Designing a nanobody against an ArsR-type helix-turn-helix protein

The target is an HTH ArsR-type domain-containing protein from Pseudomonadota. Its binding site spans several helices, a patch of strands and the loops between them. All structures and binding effects described here are computed estimates, and experiments would be needed to confirm them.

Target sequence: MKSSHPPPPVELDIDAMRENADQAASLLKVLANGQRLRILCLLLGGERSVSDLHASMTLSQSALSQHLARLRQDGLVTTRREAQTIYYALTPGPALQVIEALHGIYCAPATGDDCSAIG

Starting nanobody sequence: EVQLLESGGGEVQPGGSLRLSCAASGFTISDHPMSWYRQAPGKQREWVSTILTDGRTLYAESVKGRFTISRDNAKNTLYLQMSSLRAEDTAVYYCATVMSPSRGGRGPAKMYWGQGTLVTVKP

Predicted starting complex, target first:
Amino acid sequence: MKSSHPPPPVELDIDAMRENADQAASLLKVLANGQRLRILCLLLGGERSVSDLHASMTLSQSALSQHLARLRQDGLVTTRREAQTIYYALTPGPALQVIEALHGIYCAPATGDDCSAIG
Amino acid sequence: EVQLLESGGGEVQPGGSLRLSCAASGFTISDHPMSWYRQAPGKQREWVSTILTDGRTLYAESVKGRFTISRDNAKNTLYLQMSSLRAEDTAVYYCATVMSPSRGGRGPAKMYWGQGTLVTVKP
């Protein structure tokens, strides 16, 4: 049984820390856009068709398409086809953890509506 | 209904290999991104790898080149092939996915987790 004292991070591999920081920075660059954050927060409420996303945002269809393509390219969202409709959904991974944290900070549960701060 | 059951954990020597399996039921794994996470004693659960619905694979930097995620759609099973194992890979490994309880509806996205399988890399 391990002691309850926090283990010190004496494992300072400078190259590994640089690579992890670069990976984290790349993720944050994808998230550093208010419209992409709104998309991701809407998807916390469940999968959405492109039409549903467009109806919930103040964007042109081409701008929405560009944001969705960026999110797909970086693996933050995935698609599922059902008949003639394509749905977007969140991908599990480190981005989801960040989005949930931001949602908890800015979209307090006391409002009763996820992403109410967005819309 | 939605269930994820990991297996294949055990003890292994440094440099050894293990293959983890995650049998899924209640949904079709090819319709959802599937992930492995792990939790070492005293640490937060960390993401390891994801296979997307289109088959692309993503890896945490710490496992890239040593671990391979794959799936067998006919068996509805996710795999993690681990090689060149190190002491720091010792953890409980979890299979996970994100789904909405209501397809096409307004159900909140939810993480579904397996029970975990323990991997111990002996010194």

Numbering is sequential along each chain and follows no antibody scheme. Target residues are always marked as such, and all others belong to the nanobody, whose binding loops are CDR1, CDR2 and CDR3. Each trial is compared with the parent sequence, meaning the best design up to that point.

Trial 1. Problem: What happens with Ser35→Asn in CDR1 and Gly104→Ser in CDR3? Solution: Predicted binding is greatly reduced. In the parent sequence, Ser35 rests against target Pro92, and the Gly104 backbone hydrogen-bonds to target Glu47. The variant cannot be placed reliably on the target. The larger asparagine may crowd the proline, but this trial cannot separate the substitutions, and neither is kept.

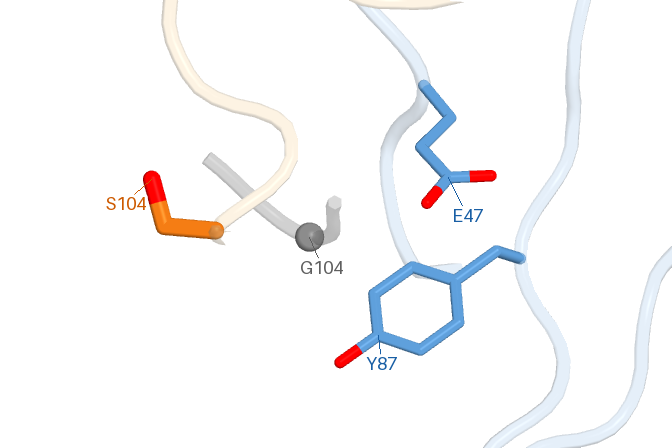
Gly104→Ser overlaid on the parent pose near target Glu47 and Tyr87, with the old side chain in gray, the new in orange and target residues in blue. Each close-up shows one of several predicted models, with close polar atoms joined by dashes; a bond that most other predictions lack is treated as absent in the text.

Trial 2. Problem: How does Arg56→Gln in CDR2 fare? Solution: The variant is predicted to bind far worse and is set aside. Arg56 hydrogen-bonds to the backbone of target Arg72 and Gln73 in a helix, whereas the glutamine variant has no dependable binding mode. Glutamine is shorter and uncharged, so this particular parent sequence may rely on arginine's hold on the helix.

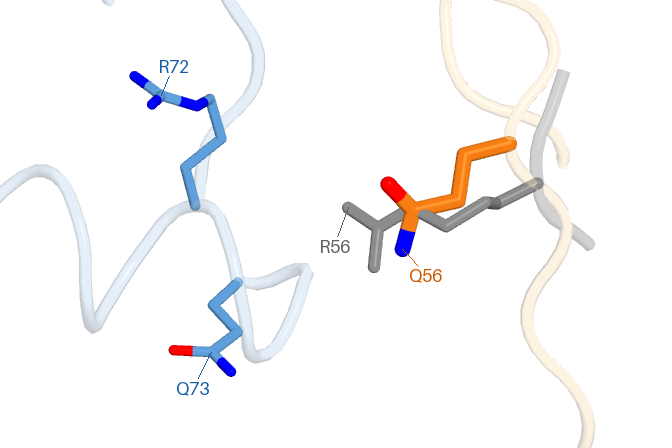
Arg56→Gln beside target Arg72 and Gln73.

Trial 3. Problem: What follows from Thr50→Tyr in CDR2 with Arg106→Glu in CDR3? Solution: Predicted affinity is much lower, and the parent sequence stays. Thr50 hydrogen-bonds to the backbone of target Pro92, while Arg106 lies near the like-charged target Arg48. Glutamate might ease that repulsion, yet the variant's position on the target is uncertain. One possibility is that a tyrosine ring cannot fit where threonine meets the backbone.

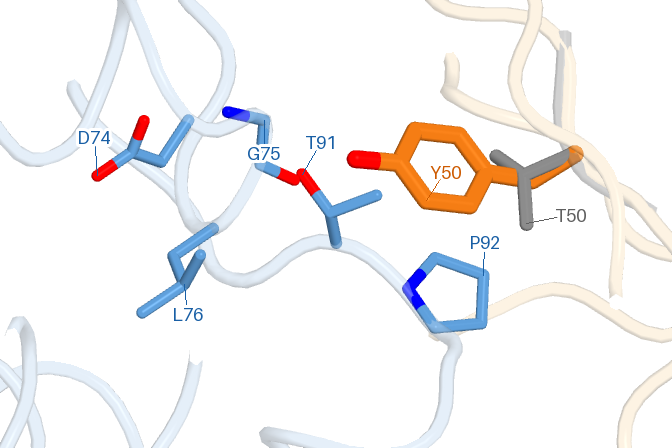
Thr50→Tyr overlaid on the parent pose, with target Gly75, Thr91 and Pro92.

Trial 4. Problem: What does Gly104→Ile in CDR3 do? Solution: Predicted binding is sharply reduced, so the substitution is dropped. The glycine backbone bonds to Glu47 in a target loop, and no trustworthy complex emerges with isoleucine. A branched, hydrophobic side chain plausibly restricts the shape of CDR3 and suits this polar spot poorly.

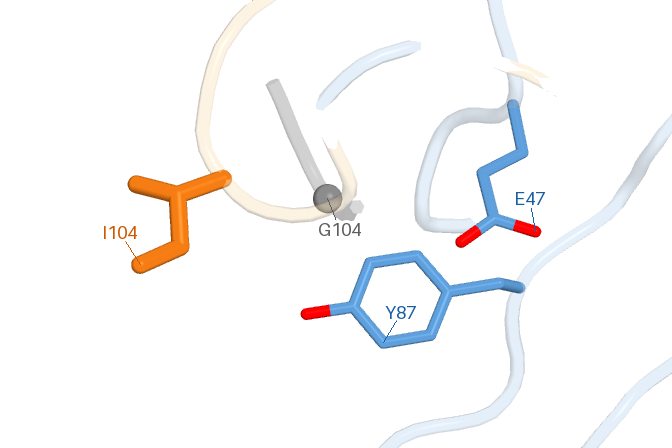
Gly104→Ile near target Glu47 and Tyr87.

Trial 5. Problem: What is the effect of Leu58→Asn in CDR2 with Arg103→Pro in CDR3? Solution: Predicted binding is essentially unchanged, and the parent sequence is retained. Leu58 grazes target Gly75, while asparagine makes no lasting contact. Arg103 lies against target Arg80 despite their shared charge, and proline only brushes target Glu47, Arg80 and Glu82. Reduced repulsion may offset the lost packing, or both positions may contribute little.

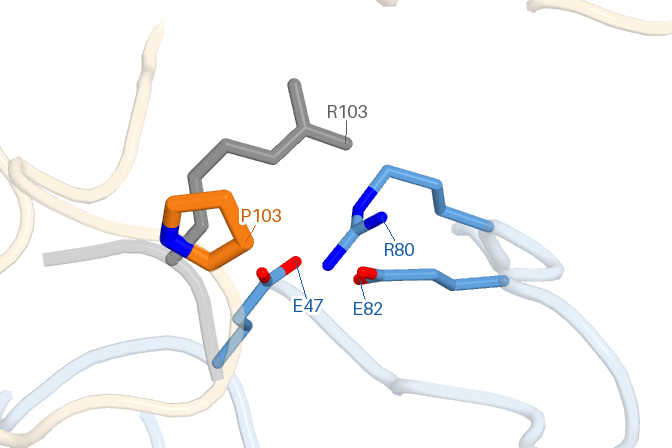
Arg103→Pro with target Glu47, Arg80 and Glu82.

Trial 6. Problem: How does the design respond to Ala109→Ile in CDR3? Solution: It is predicted to bind better and becomes the parent sequence. Isoleucine keeps alanine's backbone hydrogen bond and packing with target Leu44, and also reaches target Leu96. Elsewhere, Ser100 settles against target Gly46 and Glu47, and Gly107 gains a backbone bond to target Gly45. The larger hydrophobic side chain probably fills the leucine patch more fully, steadying the loop.

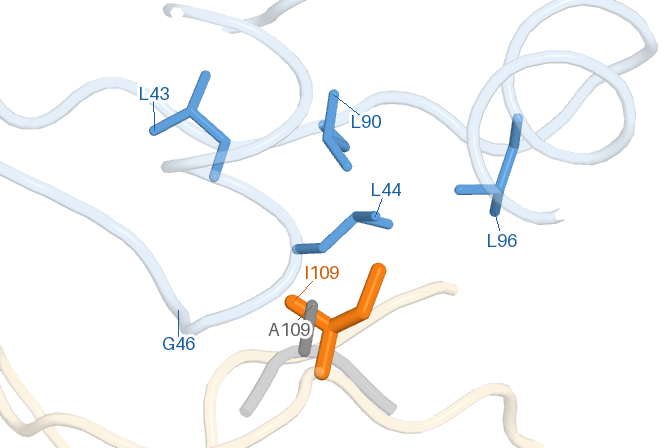
Ala109→Ile among target Leu43, Leu44, Leu90 and Leu96.

Trial 7. Problem: What comes of Ser35→Trp in CDR1 with Ser102→His in CDR3? Solution: Predicted affinity is far lower, and both are discarded. Ser35 sits against target Pro92, whereas Ser102 hardly meets target Glu47. The variant has no well-defined placement. Tryptophan's bulk beside the proline seems the likelier cause, although histidine may contribute.

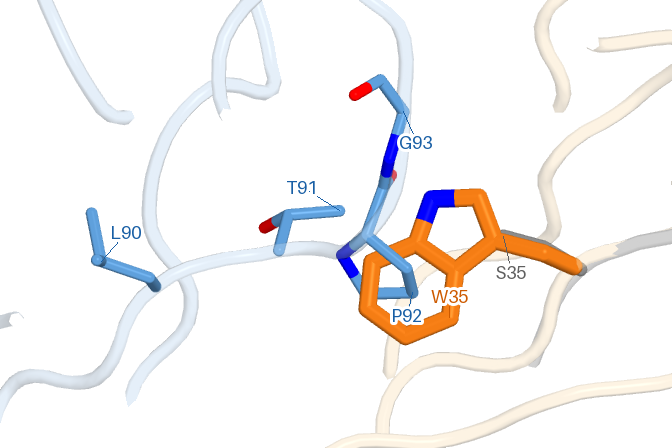
Ser35→Trp overlaid on the parent pose, with target Leu90, Thr91, Pro92 and Gly93.

Trial 8. Problem: What happens with the neighboring CDR3 substitutions Arg106→Tyr and Gly107→Tyr? Solution: The variant is predicted to bind much worse and is not kept. In the current parent sequence, Arg106 leans on the like-charged target Arg48 and forms a salt bridge with target Asp52. Gly107 bonds backbone to backbone with target Gly45 and Gly46. The variant's contacts are uncertain, but tyrosine cannot make the salt bridge, and the rings may obstruct the close approach of the backbones.

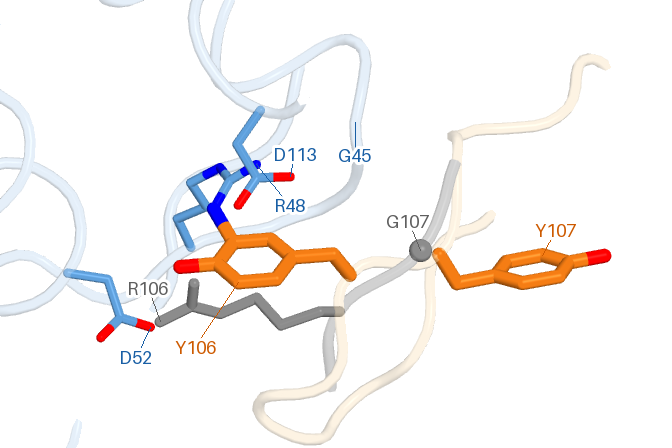
Arg106→Tyr and Gly107→Tyr with target Gly45, Arg48 and Asp52.

Trial 9. Problem: How do Ser35→Met in CDR1 and Gly107→Asn in CDR3 fare together? Solution: Predicted binding is greatly reduced, leaving the parent sequence in place. Serine's contact with target Pro92 and glycine's bonds to target Gly45 and Gly46 give way to an unreliable arrangement. Both positions may need small residues, though neither has been changed alone.

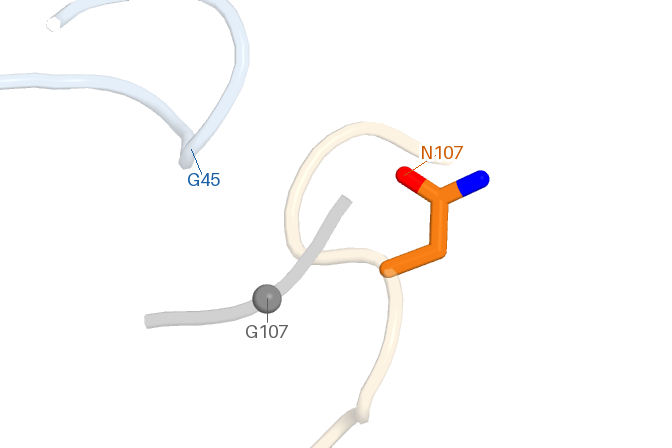
Gly107→Asn beside target Gly45.

Trial 10. Problem: What does Thr53→Ser in CDR2 do? Solution: Predicted affinity is lower, so threonine stays. Thr53 hydrogen-bonds to Thr78 on a target strand, while serine makes only glancing contact with it. Both carry a hydroxyl, which suggests that threonine's extra methyl group helps hold it in a bonding orientation.

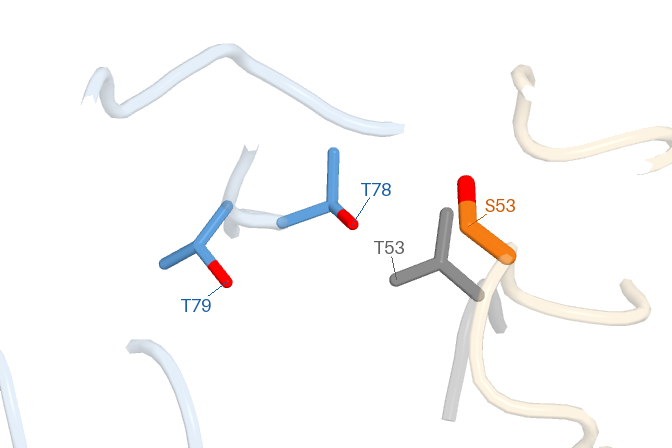
Thr53→Ser with target Thr78 and Thr79.

Trial 11. Problem: What follows from Pro33→Tyr in CDR1 with Ser102→Lys in CDR3? Solution: This design is predicted to bind far worse and is dropped. Pro33 nestles among target Thr78, Thr91 and Pro92, and Ser102 skims target Glu47. Lysine could in principle pair with that glutamate, but no convincing complex results. Tyrosine may be too large for the space that proline occupies.

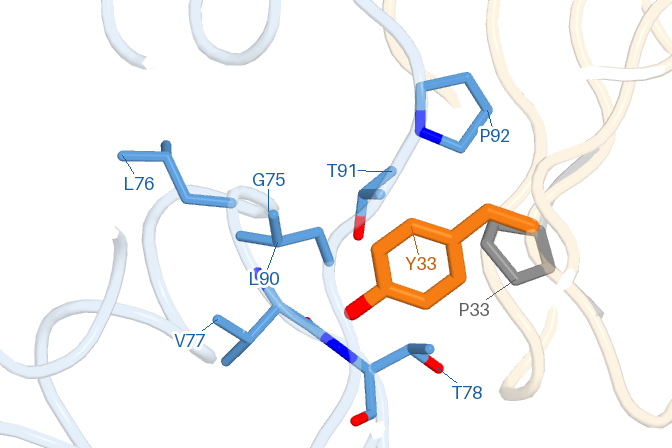
Pro33→Tyr overlaid on the parent pose, with target Thr78, Thr91 and Pro92.

Trial 12. Problem: What is the effect of Ile29→Phe in CDR1 with Gly104→Ser in CDR3? Solution: Predicted binding is improved, and both enter the parent sequence. Neither residue at position 29 touches the target consistently, and Ser104 only brushes target Glu47, where glycine makes a hydrogen bond. Ser100 also loses its contacts with target Gly46 and Glu47. In exchange, Asp31 meets target Arg80, Glu61 meets target Gln23, and Val98 meets target Thr91. Contacts at the substituted positions do not explain the gain, which may come from the loops resettling. Serine is evidently acceptable at 104 in this setting, adding to the suspicion on Ser35→Asn in trial 1.

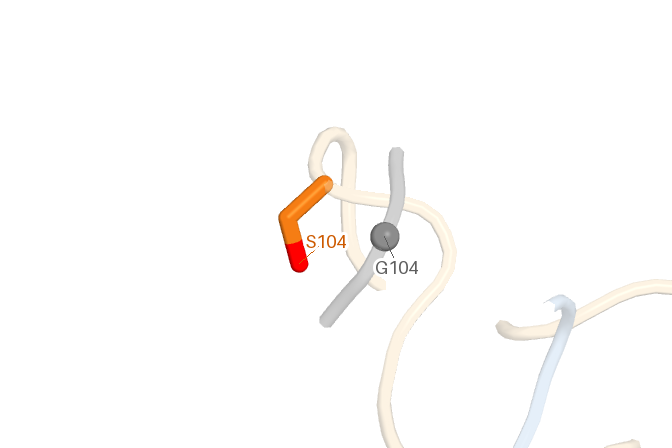
Gly104→Ser, with the earlier nanobody overlaid on the variant's pose.

Trial 13. Problem: What comes of Pro33→Leu in CDR1 with Gly105→Thr in CDR3? Solution: Predicted affinity is much lower, and neither is carried forward. Pro33 fits against target Thr78, Thr91 and Pro92, and Gly105 shares a backbone hydrogen bond with target Glu47. The variant lacks a credible binding mode. Leucine may spoil proline's compact fit, or branched threonine may distort CDR3.

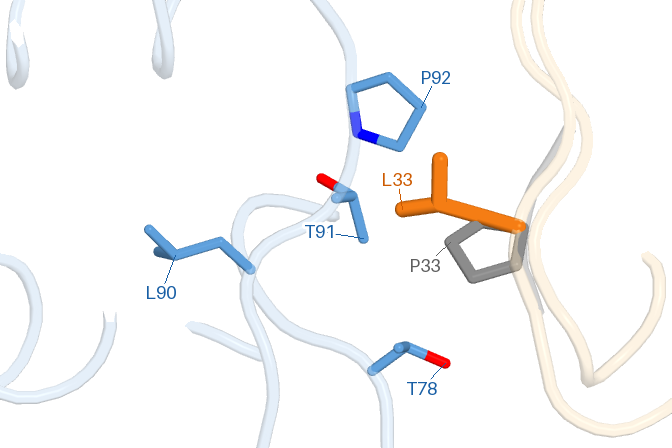
Pro33→Leu overlaid on the parent pose, with target Thr78, Leu90, Thr91 and Pro92.

Trial 14. Problem: How does Tyr59→Leu in CDR2 fare? Solution: Predicted affinity is about the same, so the parent sequence stands. Both residues hydrogen-bond to target Gln23 through their backbone, although Glu61 loses its packing against that glutamine. A bond made by the main chain probably explains why leucine can stand in for the ring.

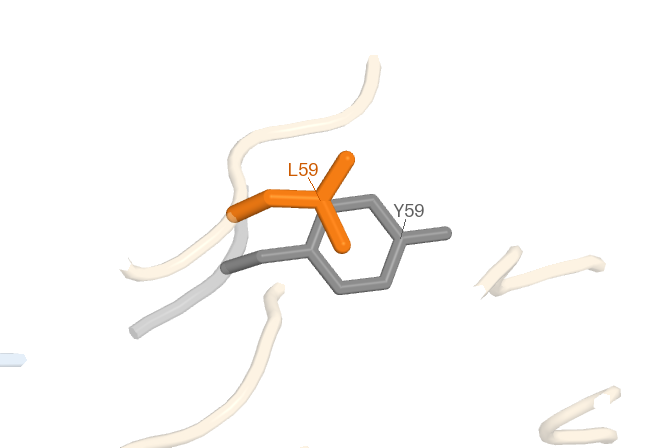
A close view of Tyr59→Leu.

Trial 15. Problem: What happens with His32→Lys in CDR1 and Arg56→Gln in CDR2? Solution: Predicted affinity is higher, and this variant becomes the parent sequence. His32 has no persistent target contact, while lysine lies near the like-charged target Arg80. Gln56 keeps the bond to the backbone of target Gln73 but not target Arg72. Neither change looks favorable locally. However, Leu52 gains packing against target Thr78, and Thr53 adds hydrogen bonds to target Thr78 and the backbone of target Thr79, while Val98 loses contact with target Leu96. A closer fit of CDR2 to the strand may account for the gain. Given trial 2, the effect of Arg56→Gln appears to depend on Lys32, on the substitutions adopted in between, or on both.

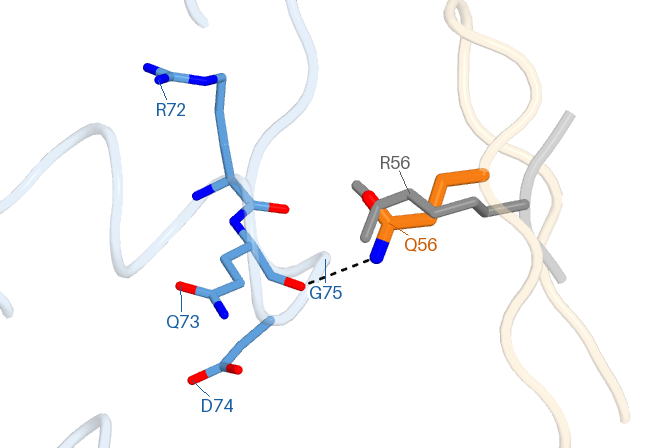
Arg56→Gln with target Arg72, Gln73, Asp74 and Gly75.

Trial 16. Problem: How does the design respond to Thr50→Trp and Leu58→Val, both in CDR2? Solution: Predicted binding is greatly reduced, and the pair is set aside. Trp50 gives up threonine's hydrogen bond to the backbone of target Pro92 and lies against target Gly75, which Leu58 touches but Val58 does not. Ser35 picks up a bond to the backbone of target Pro92, while Ile109 loses its packing with target Leu90. The large ring may shift the interface in a way that the new bond cannot repay, though valine could share the blame.

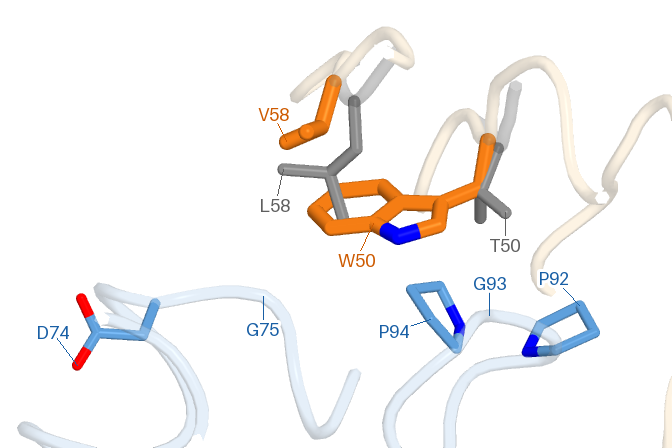
Thr50→Trp and Leu58→Val with target Gly75, Pro92, Gly93 and Pro94.

Trial 17. Problem: What does Pro33→Trp in CDR1 do? Solution: The variant is predicted to bind far worse, so proline remains. Its snug contact with target Thr78, Thr91 and Pro92 is replaced by an uncertain placement of the whole nanobody. This trial isolates position 33 and, in line with the tyrosine and leucine variants, suggests a need for proline's small size, its rigidity or both.

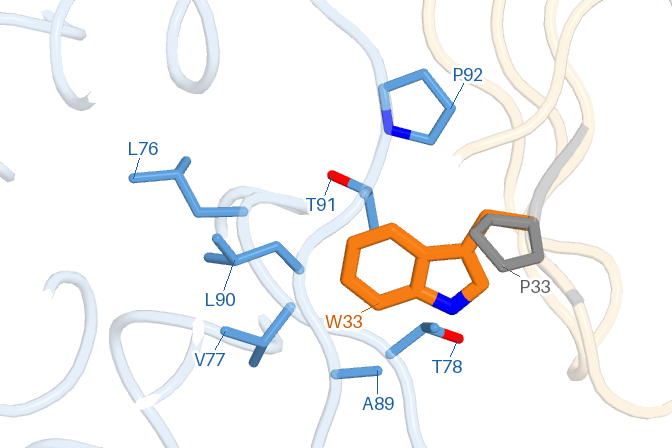
Pro33→Trp overlaid on the parent pose, with target Val77, Thr78, Thr91 and Pro92.

Trial 18. Problem: What follows from Tyr59→Trp in CDR2 with Thr97→Ile in CDR3? Solution: Predicted affinity is far lower, and neither is kept. Trp59 retains the backbone bond to target Gln23, and Glu61 gains one to the same residue. Ile97 loses threonine's faint contact with target Pro92. Further off, Leu52 parts from target Gly75 and Thr78, and the Thr53 backbone loses its bond to target Thr78. Either substitution may be indirectly loosening CDR2 from the strand.

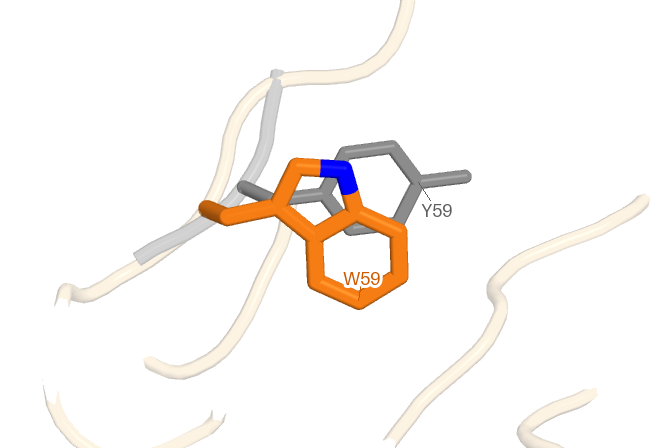
A close view of Tyr59→Trp.

The best design overall comes from trial 15. It carries Ile29→Phe, His32→Lys, Arg56→Gln, Gly104→Ser and Ala109→Ile, and is predicted to bind far better than the starting nanobody, with a confidently modelled interface.

Final sequence: EVQLLESGGGEVQPGGSLRLSCAASGFTFSDKPMSWYRQAPGKQREWVSTILTDGQTLYAESVKGRFTISRDNAKNTLYLQMSSLRAEDTAVYYCATVMSPSRSGRGPIKMYWGQGTLVTVKP

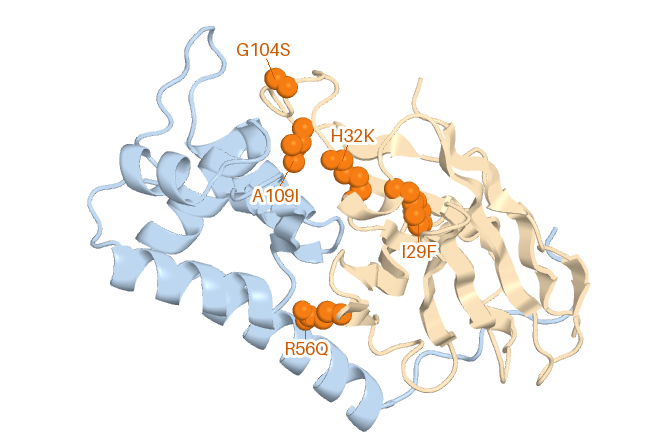
The whole final complex, with the target in pale blue, the nanobody in pale orange and side chains that differ from the start as orange spheres.

Around target Thr91 to Pro94, the predictions favor compact residues: Pro33, Ser35 and a hydrogen-bonding Thr50. Tyr37, Trp47, Val98 and Met111 also contact this stretch, though no trial varies them. At the target strand bearing Thr78, they favor threonine over serine at position 53, with Leu52 alongside. In CDR3, they favor hydrophobic Ile109 against the target's leucines, and probably glycines at 105 and 107 for backbone pairing with target Gly45 to Glu47.

Positions 58 and 103 appear more tolerant, and position 59 accepts leucine. Gln56 and Ser104 are favored only in combination with other substitutions, so they are best kept with Lys32 and Phe29. The predictions argue against bulk at 33 and isoleucine at 104 and, on the weaker evidence of paired substitutions, against larger side chains at 35, 50, 105 and 107.